Student: The target is SsrA-binding protein from Betaproteobacteria: MTAPNPAQSGPRQRETRTVVDNRQARHLYFIEDTFEAGLMLRGWEVKAILAGQATFNGGSAFIRLKDGEAFVESLTITPLAQARKGLLEELEPTRPRQLLLNKAELRKLERRVDERGYTVVPLALTYTRKLKLNIGLAKGKKLHDKRDTVRQRDQQRDLARELKAA

The starting nanobody, numbered sequentially rather than by an antibody scheme, is: QVQLVESGGGLVQAGGSLRLSCAASGSISRLLLMGWYRQAPGKQRELVAVITDDGGTKYADSVEGRSTISSDNAKNTVYLQLSSLKPEDTAVYYCNAVEETDVILNAFDLYWGQGTQVTVSS

Computed backbone of the complex, before any changes:
Amino acid sequence: MTAPNPAQSGPRQRETRTVVDNRQARHLYFIEDTFEAGLMLRGWEVKAILAGQATFNGGSAFIRLKDGEAFVESLTITPLAQARKGLLEELEPTRPRQLLLNKAELRKLERRVDERGYTVVPLALTYTRKLKLNIGLAKGKKLHDKRDTVRQRDQQRDLARELKAA
Amino acid sequence: QVQLVESGGGLVQAGGSLRLSCAASGSISRLLLMGWYRQAPGKQRELVAVITDDGGTKYADSVEGRSTISSDNAKNTVYLQLSSLKPEDTAVYYCNAVEETDVILNAFDLYWGQGTQVTVSS
């Protein structure tokens, strides 16, 4: 058995590595454009992510855009096994995390999510020298579910009638 | 600035055990995490086990229950004990370390060792 060249078999320190991939999102959406975002993370979150202890919750994670800021929602980061028991619930495993994008990227994303059928989803957590979140401008592959739309309209009409009666 | 040197690989029979060592040296500030990955021929590199500077651990499902990662922080050394070895554990095992360079920006440097061959015969 011939071993690979030792100089080439070792990884280079500046390689970009995918730590967590959102395979379900790539199945659910057509990805039109992608962006690389920084994340505002706590020290324990960095360690947990680097150990692969993060999930996009079966594709339910998404990006919320509000007032020139972006957050990843429904990203769950699970503390490593030695986590102190008295701190587990205080760690907030599924808290929103603020994303770092430049102003042009934020404006583009805000404009595009106002368009019907578009959303922004996380695609992967990666690292080279910094942890980054790859995000994608996404459009759903499946037809709109008319039953859900009717239920939402009915709920809105029911609420409006209740408010008038008060 | 950080060099990683692995040792402890070799040929072992199925059911046997090995202890891998990885020593970090050089100009070291703060190692957040050290661990082990492996790569079998024709496959992607996969996580085996990691340990953080505060003792948090994680193991791949394929080695859970038959591996133990530990550290000796005074020596900047991490160990991986593998037992009940199977032929599918045959791979090059790479030590990995993550050094924190900027807490606020979440910046860090990633280091890899040269790898050590583990071969498990049936």

How does it sit?

Tutor: All structures and binding changes here are computed predictions, not measurements. The binder's CDR2 loop forms salt bridges to target K47 through D53 and D54. In CDR3, F108 nestles between the target's helical L50 and its loop from Y127 to L131.

Student: Binder D54 pairs with target K47, G55 grazes target Q82, and K58 hydrogen-bonds to the target backbone at A51 and G52. Does D54P/G55T/K58E improve binding?

Tutor: No, predicted binding worsens. No reliable pose emerges; lost polar contacts may be why, but the swaps can't be separated.

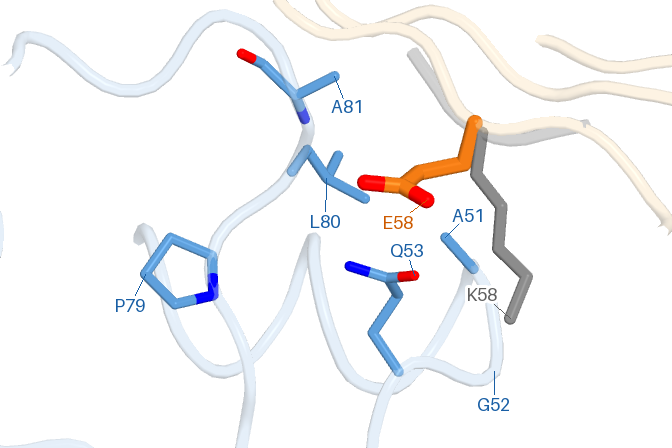
K58E overlaid on the baseline near target A51, G52 and Q53, with the old side chain gray, the new orange and the target blue. The close-ups each come from a single predicted structure, whose polar contacts are dashed; the text follows the consensus of the predictions, so the two can differ.

Student: Does D54W alone, replacing that partner of target K47, enhance binding?

Tutor: No, it reduces predicted binding, and the placement is uncertain. Neutral, bulky tryptophan probably cannot make up for the salt bridge.

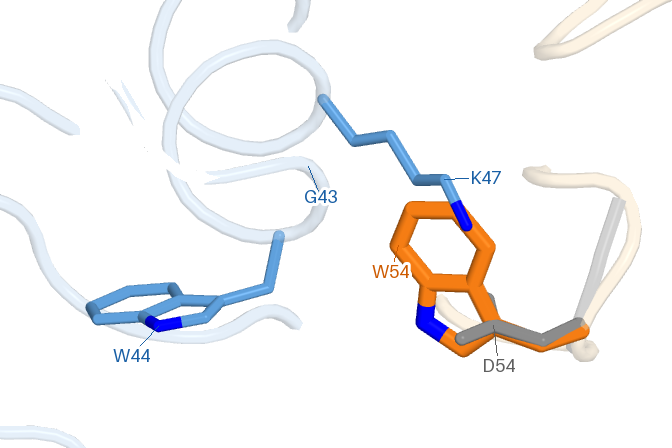
D54W overlaid near target G43, W44 and K47.

Student: Binder F108 and L110 both touch target Y127, while D54 pairs with target K47. With D54Q/F108Y/L110F, which way would binding move?

Tutor: Downward, the model suggests, with no dependable pose. Losing the D54 charge could suffice, so the aromatic swaps are hard to judge.

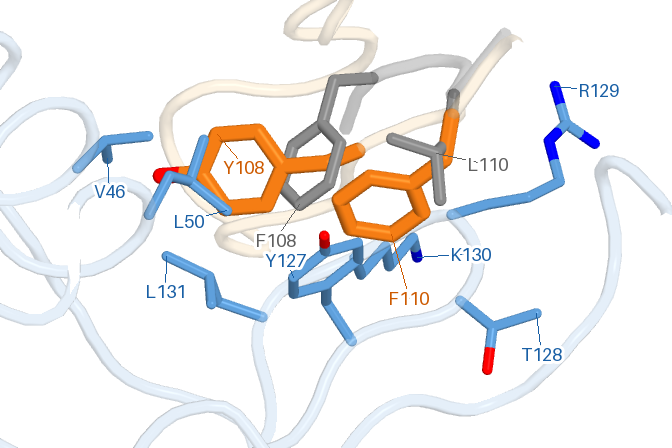
F108Y/L110F overlaid near target L50, Y127 and R129.

Student: Binder T52 touches target K47 and L80, and N106 hydrogen-bonds to target L39's backbone. Is T52A/D54T/N106I bad news?

Tutor: Yes, predicted binding suffers. The candidate has no clear placement, perhaps because it gives up both the D54 charge and the N106 amide.

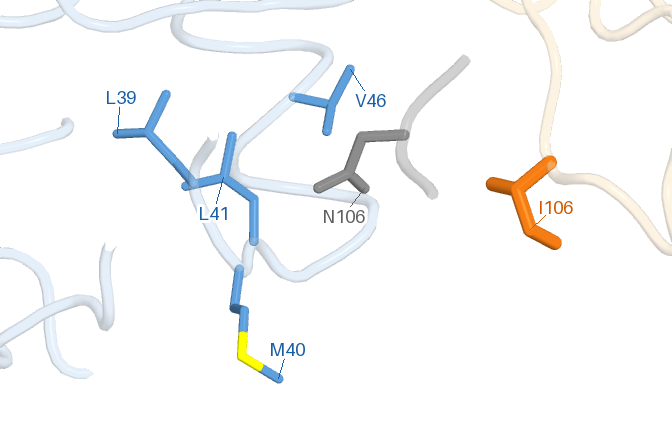
N106I overlaid near target L39, M40 and L41.

Student: Binder A107 rests against target K130. Does A107P retain less affinity than the baseline?

Tutor: No, it is predicted to hold far more, and becomes the baseline. Proline only brushes target K130, but the binder shifts: L32 and L33 gain target K47, and Y37 hydrogen-bonds to target L50's backbone. Binder R30 also escapes the like charge of target K47. Proline restricts the backbone, so it may favor a CDR3 shape that fits better.

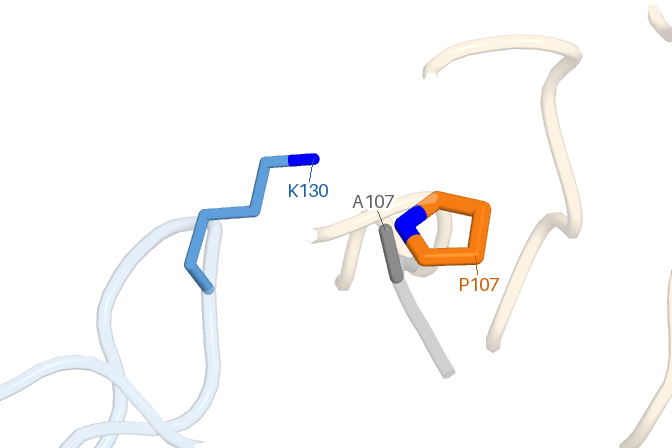
A107P beside target K130, with the old binder overlaid on the new pose.

Student: Now binder R30 has no steady contact and G56 skims target Q82. Binder L110 meets target L50, Y127, R129 and L131, with a backbone hydrogen bond to R129. Does R30S/G56S/L110Y improve binding?

Tutor: Yes, predicted binding improves, and all three swaps join the baseline. The pose shifts again: Y110 lies against target Y127 and K130, S56 grazes target L80, and S30 stays free. Binder Y37 trades its hydrogen bond for contact with target R17 and Y127, and binder L32 reaches target G43. Aromatic packing around Y127 may help, though no swap is isolated.

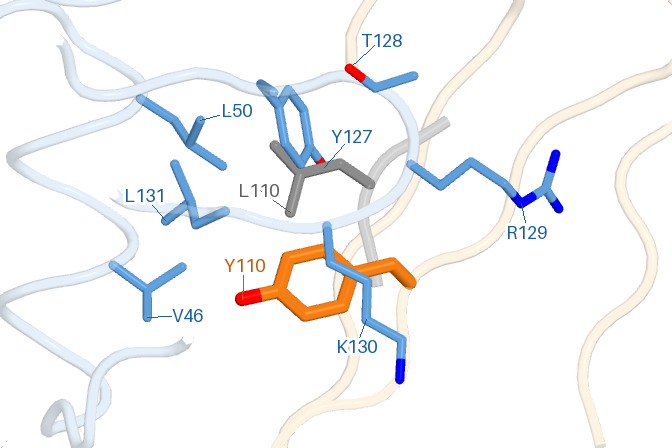
L110Y among target L50, Y127, R129 and K130.

Student: Does Y110D, replacing the ring against target Y127 and K130, enhance binding?

Tutor: No, it sharply reduces predicted binding, leaving no trustworthy pose. An acid near lysine looks attractive, but short aspartate probably cannot replace the ring's packing.

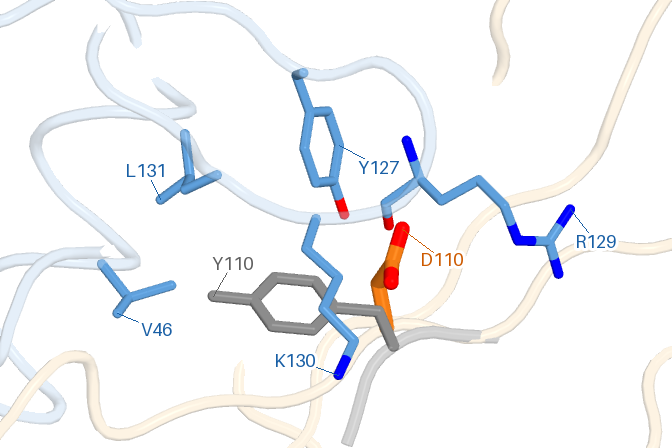
Y110D overlaid near target Y127 and K130.

Student: Binder L33 touches target K47 and L50, E100 grazes target G43, and F108 now covers target L41, R42, G43 and V46. Where would L33V/E100D/F108H send binding?

Tutor: Far downward in the prediction, with the pose unresolved. Shorter valine and more polar histidine may weaken the hydrophobic contact.

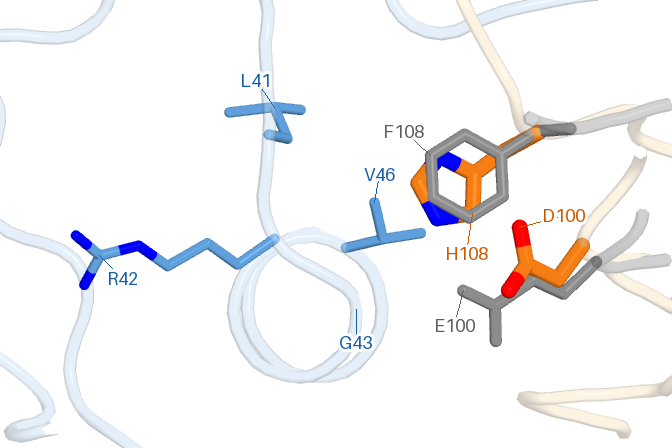
F108H/E100D near target L41, R42, G43 and V46.

Student: Binder N96 hydrogen-bonds to target Y127, which Y110 also touches, and F108 covers the patch around target G43. Is N96Q/F108L/Y110A bad news?

Tutor: Yes, modelled binding suffers badly, and no firm pose remains. Removing two rings and lengthening a hydrogen-bond partner plausibly disturbs both patches.

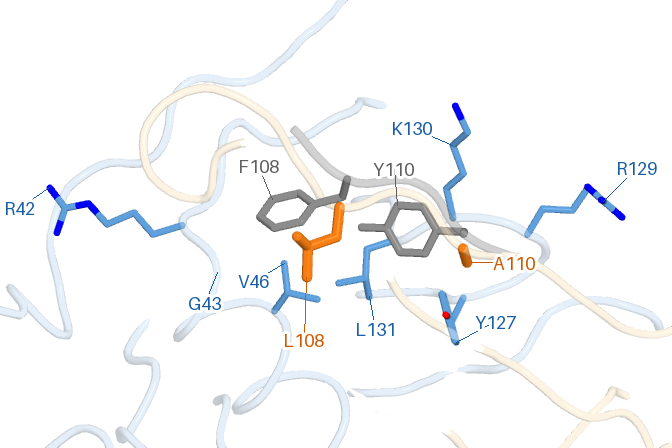
F108L/Y110A overlaid near target G43, V46, Y127 and K130.

Student: Binder V98 lightly contacts target V46, L50 and Y127. Does V98F retain less affinity?

Tutor: Yes, far less is predicted, without a convincing pose. Light contact need not mean spare room, and phenylalanine may crowd the interface.

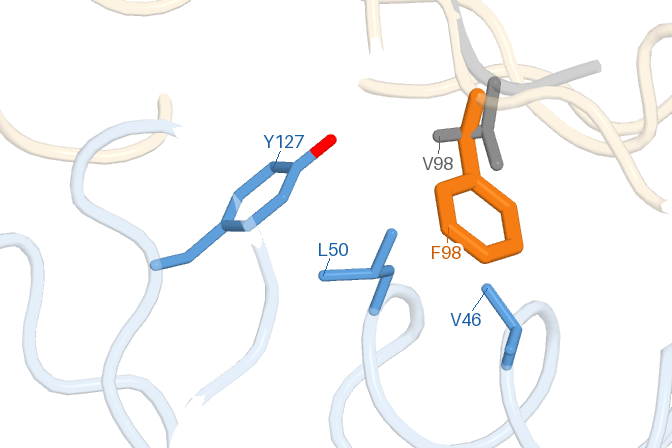
V98F overlaid near target V46, L50 and Y127.

Student: Binder L32 lies on target G43, V46 and K47, T52 on target K47, and D54 now on target Q82. Does L32K/T52Q/D54Q improve binding?

Tutor: No, predicted binding is much worse and the placement unclear. A positive charge beside target K47 is one suspect among the three changes.

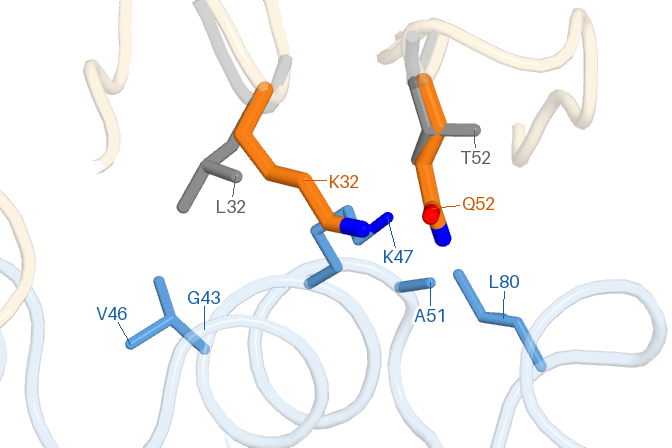
L32K/T52Q overlaid near target G43, V46 and K47.

Student: Binder D53 forms a salt bridge with target K47, while L32 and F108 share target G43 and V46. Does L32F/D53V/F108Y enhance binding?

Tutor: No, it greatly reduces computed binding. The new contacts are uncertain, but valine cannot keep the salt bridge, and the larger side chains may fit poorly.

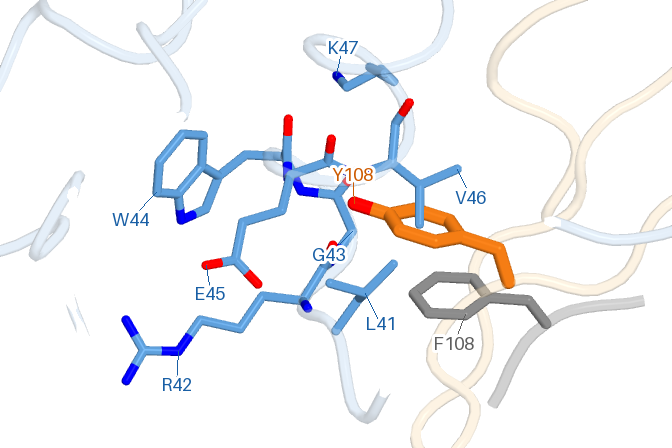
F108Y overlaid near target L41, G43, V46 and K47.

Student: Binder P107 brushes target L41, which F108 also contacts, and V98 skims target V46. If the baseline acquires V98A/P107T/F108Y, where does binding go?

Tutor: Steeply downward, by prediction, with no settled pose. Losing proline may loosen CDR3, though either other swap could contribute.

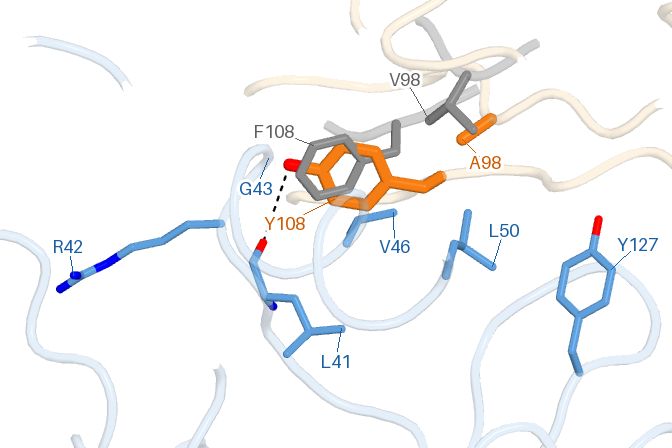
F108Y/V98A near target L41, V46, L50 and Y127.

Student: Binder K58 rests on target A51, while V98 and P107 make only those glancing contacts. Is K58F/V98I/P107A bad news?

Tutor: Yes, expected binding falls heavily, and the model cannot place it reliably. That fits proline shaping the loop, although the reversal comes with two other swaps.

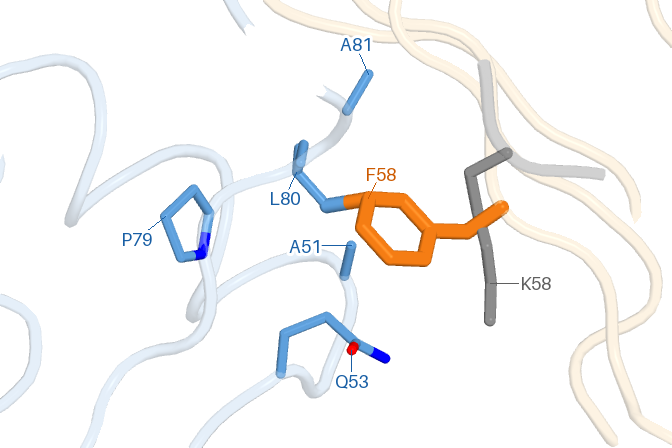
K58F near target A51, Q53 and L80.

Student: Binder V50 grazes target L50 and A51, D53 pairs with target K47, and F108 sits against target V46. Does V50I/D53T/F108V retain less affinity?

Tutor: Yes, much less in the model, with no credible pose. Losing a salt bridge and a broad aromatic contact together is a likely reason.

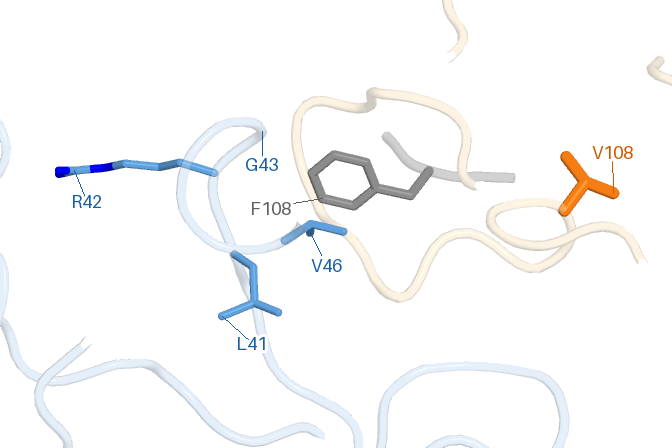
F108V overlaid near target L41, R42, G43 and V46.

Student: Binder Y110 lies against target Y127 and K130. Does Y110F, which removes its hydroxyl, improve binding?

Tutor: No, predicted binding is far worse. The pose shifts, with F110 contacting target L50, R129, K130 and L131 and forming a backbone hydrogen bond to R129, much as leucine does. Binder Y37 loses target R17 and Y127. Binder R45 loses its hydrogen bond to target T128's backbone and approaches the like charge of target R17. The hydroxyl may keep the ring out of that greasier site, preserving a better overall arrangement.

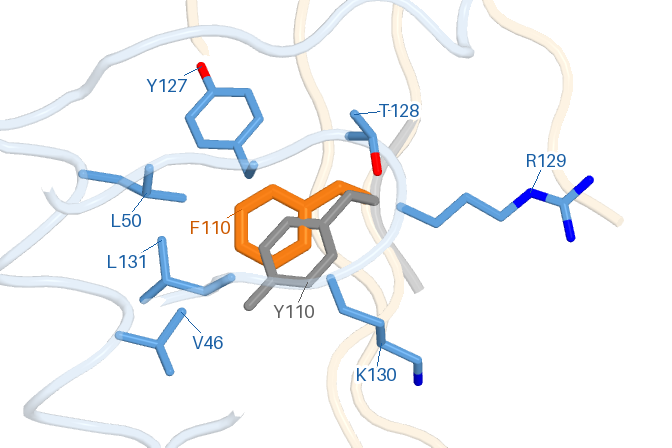
Y110F near target L50, Y127 and L131, with the old binder overlaid on the new pose.

Student: Binder L33 meets target K47 and L50, D54 meets target Q82, and F108 covers target G43. Does L33F/D54Y/F108Y enhance binding?

Tutor: No, modelled binding drops steeply, and the pose is indeterminate. Added bulk may be responsible. Every candidate with F108Y fares worse, but none tests it alone.

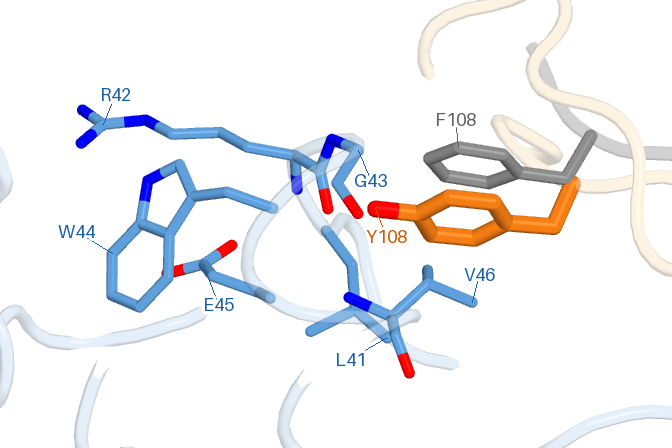
F108Y overlaid near target L41, R42, G43 and V46.

Student: Binder L32 contacts target G43, V46 and K47. Which way would L32K alone move binding?

Tutor: Far downward, the prediction says, with no secure placement. This swap is damaging even without T52Q and D54Q, probably because it replaces hydrophobic contact with a charge that target K47 repels.

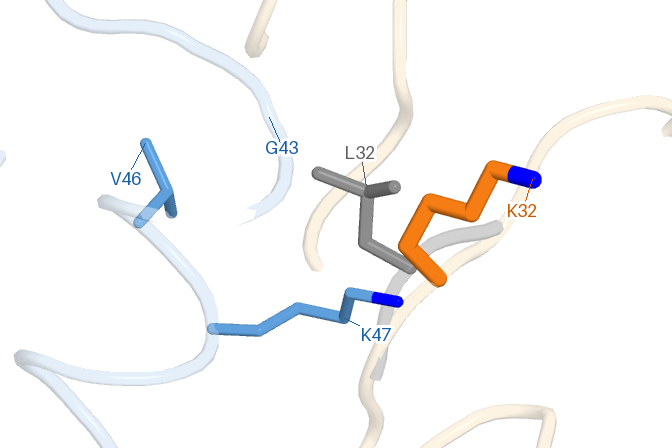
L32K overlaid near target G43, V46 and K47.

Student: Which design comes out best overall?

Tutor: The one carrying R30S/G56S/A107P/L110Y. It is predicted to bind far better than the start, with moderate confidence in its interface: QVQLVESGGGLVQAGGSLRLSCAASGSISSLLLMGWYRQAPGKQRELVAVITDDGSTKYADSVEGRSTISSDNAKNTVYLQLSSLKPEDTAVYYCNAVEETDVILNPFDYYWGQGTQVTVSS

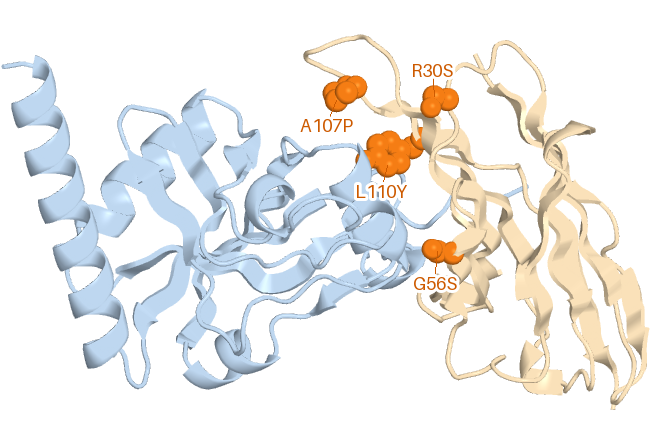
The final complex, with the target pale blue, the binder pale orange and the side chains of R30S/G56S/A107P/L110Y as orange spheres.

Student: So what does this target want from a binder?

Tutor: The predictions favor hydrophobic cover for the target's stretch from L41 to L50, supplied by binder L32, L33 and F108, with acidic D53 pairing with target K47. Around target Y127, they favor the binder's aromatic Y37, Y110 and W112, plus a hydrogen bond from N96. Framework Q44 and R45 hydrogen-bond to the target backbone, and proline at binder position 107 seems to set the loop's shape.

Single swaps give the clearest advice on the binder: keep P107 and Y110, hydroxyl included, and avoid lysine at 32, phenylalanine at 98 and, at least in the starting pose, tryptophan at 54. The other preferences rest on modelled contacts or combined swaps, so they are less certain.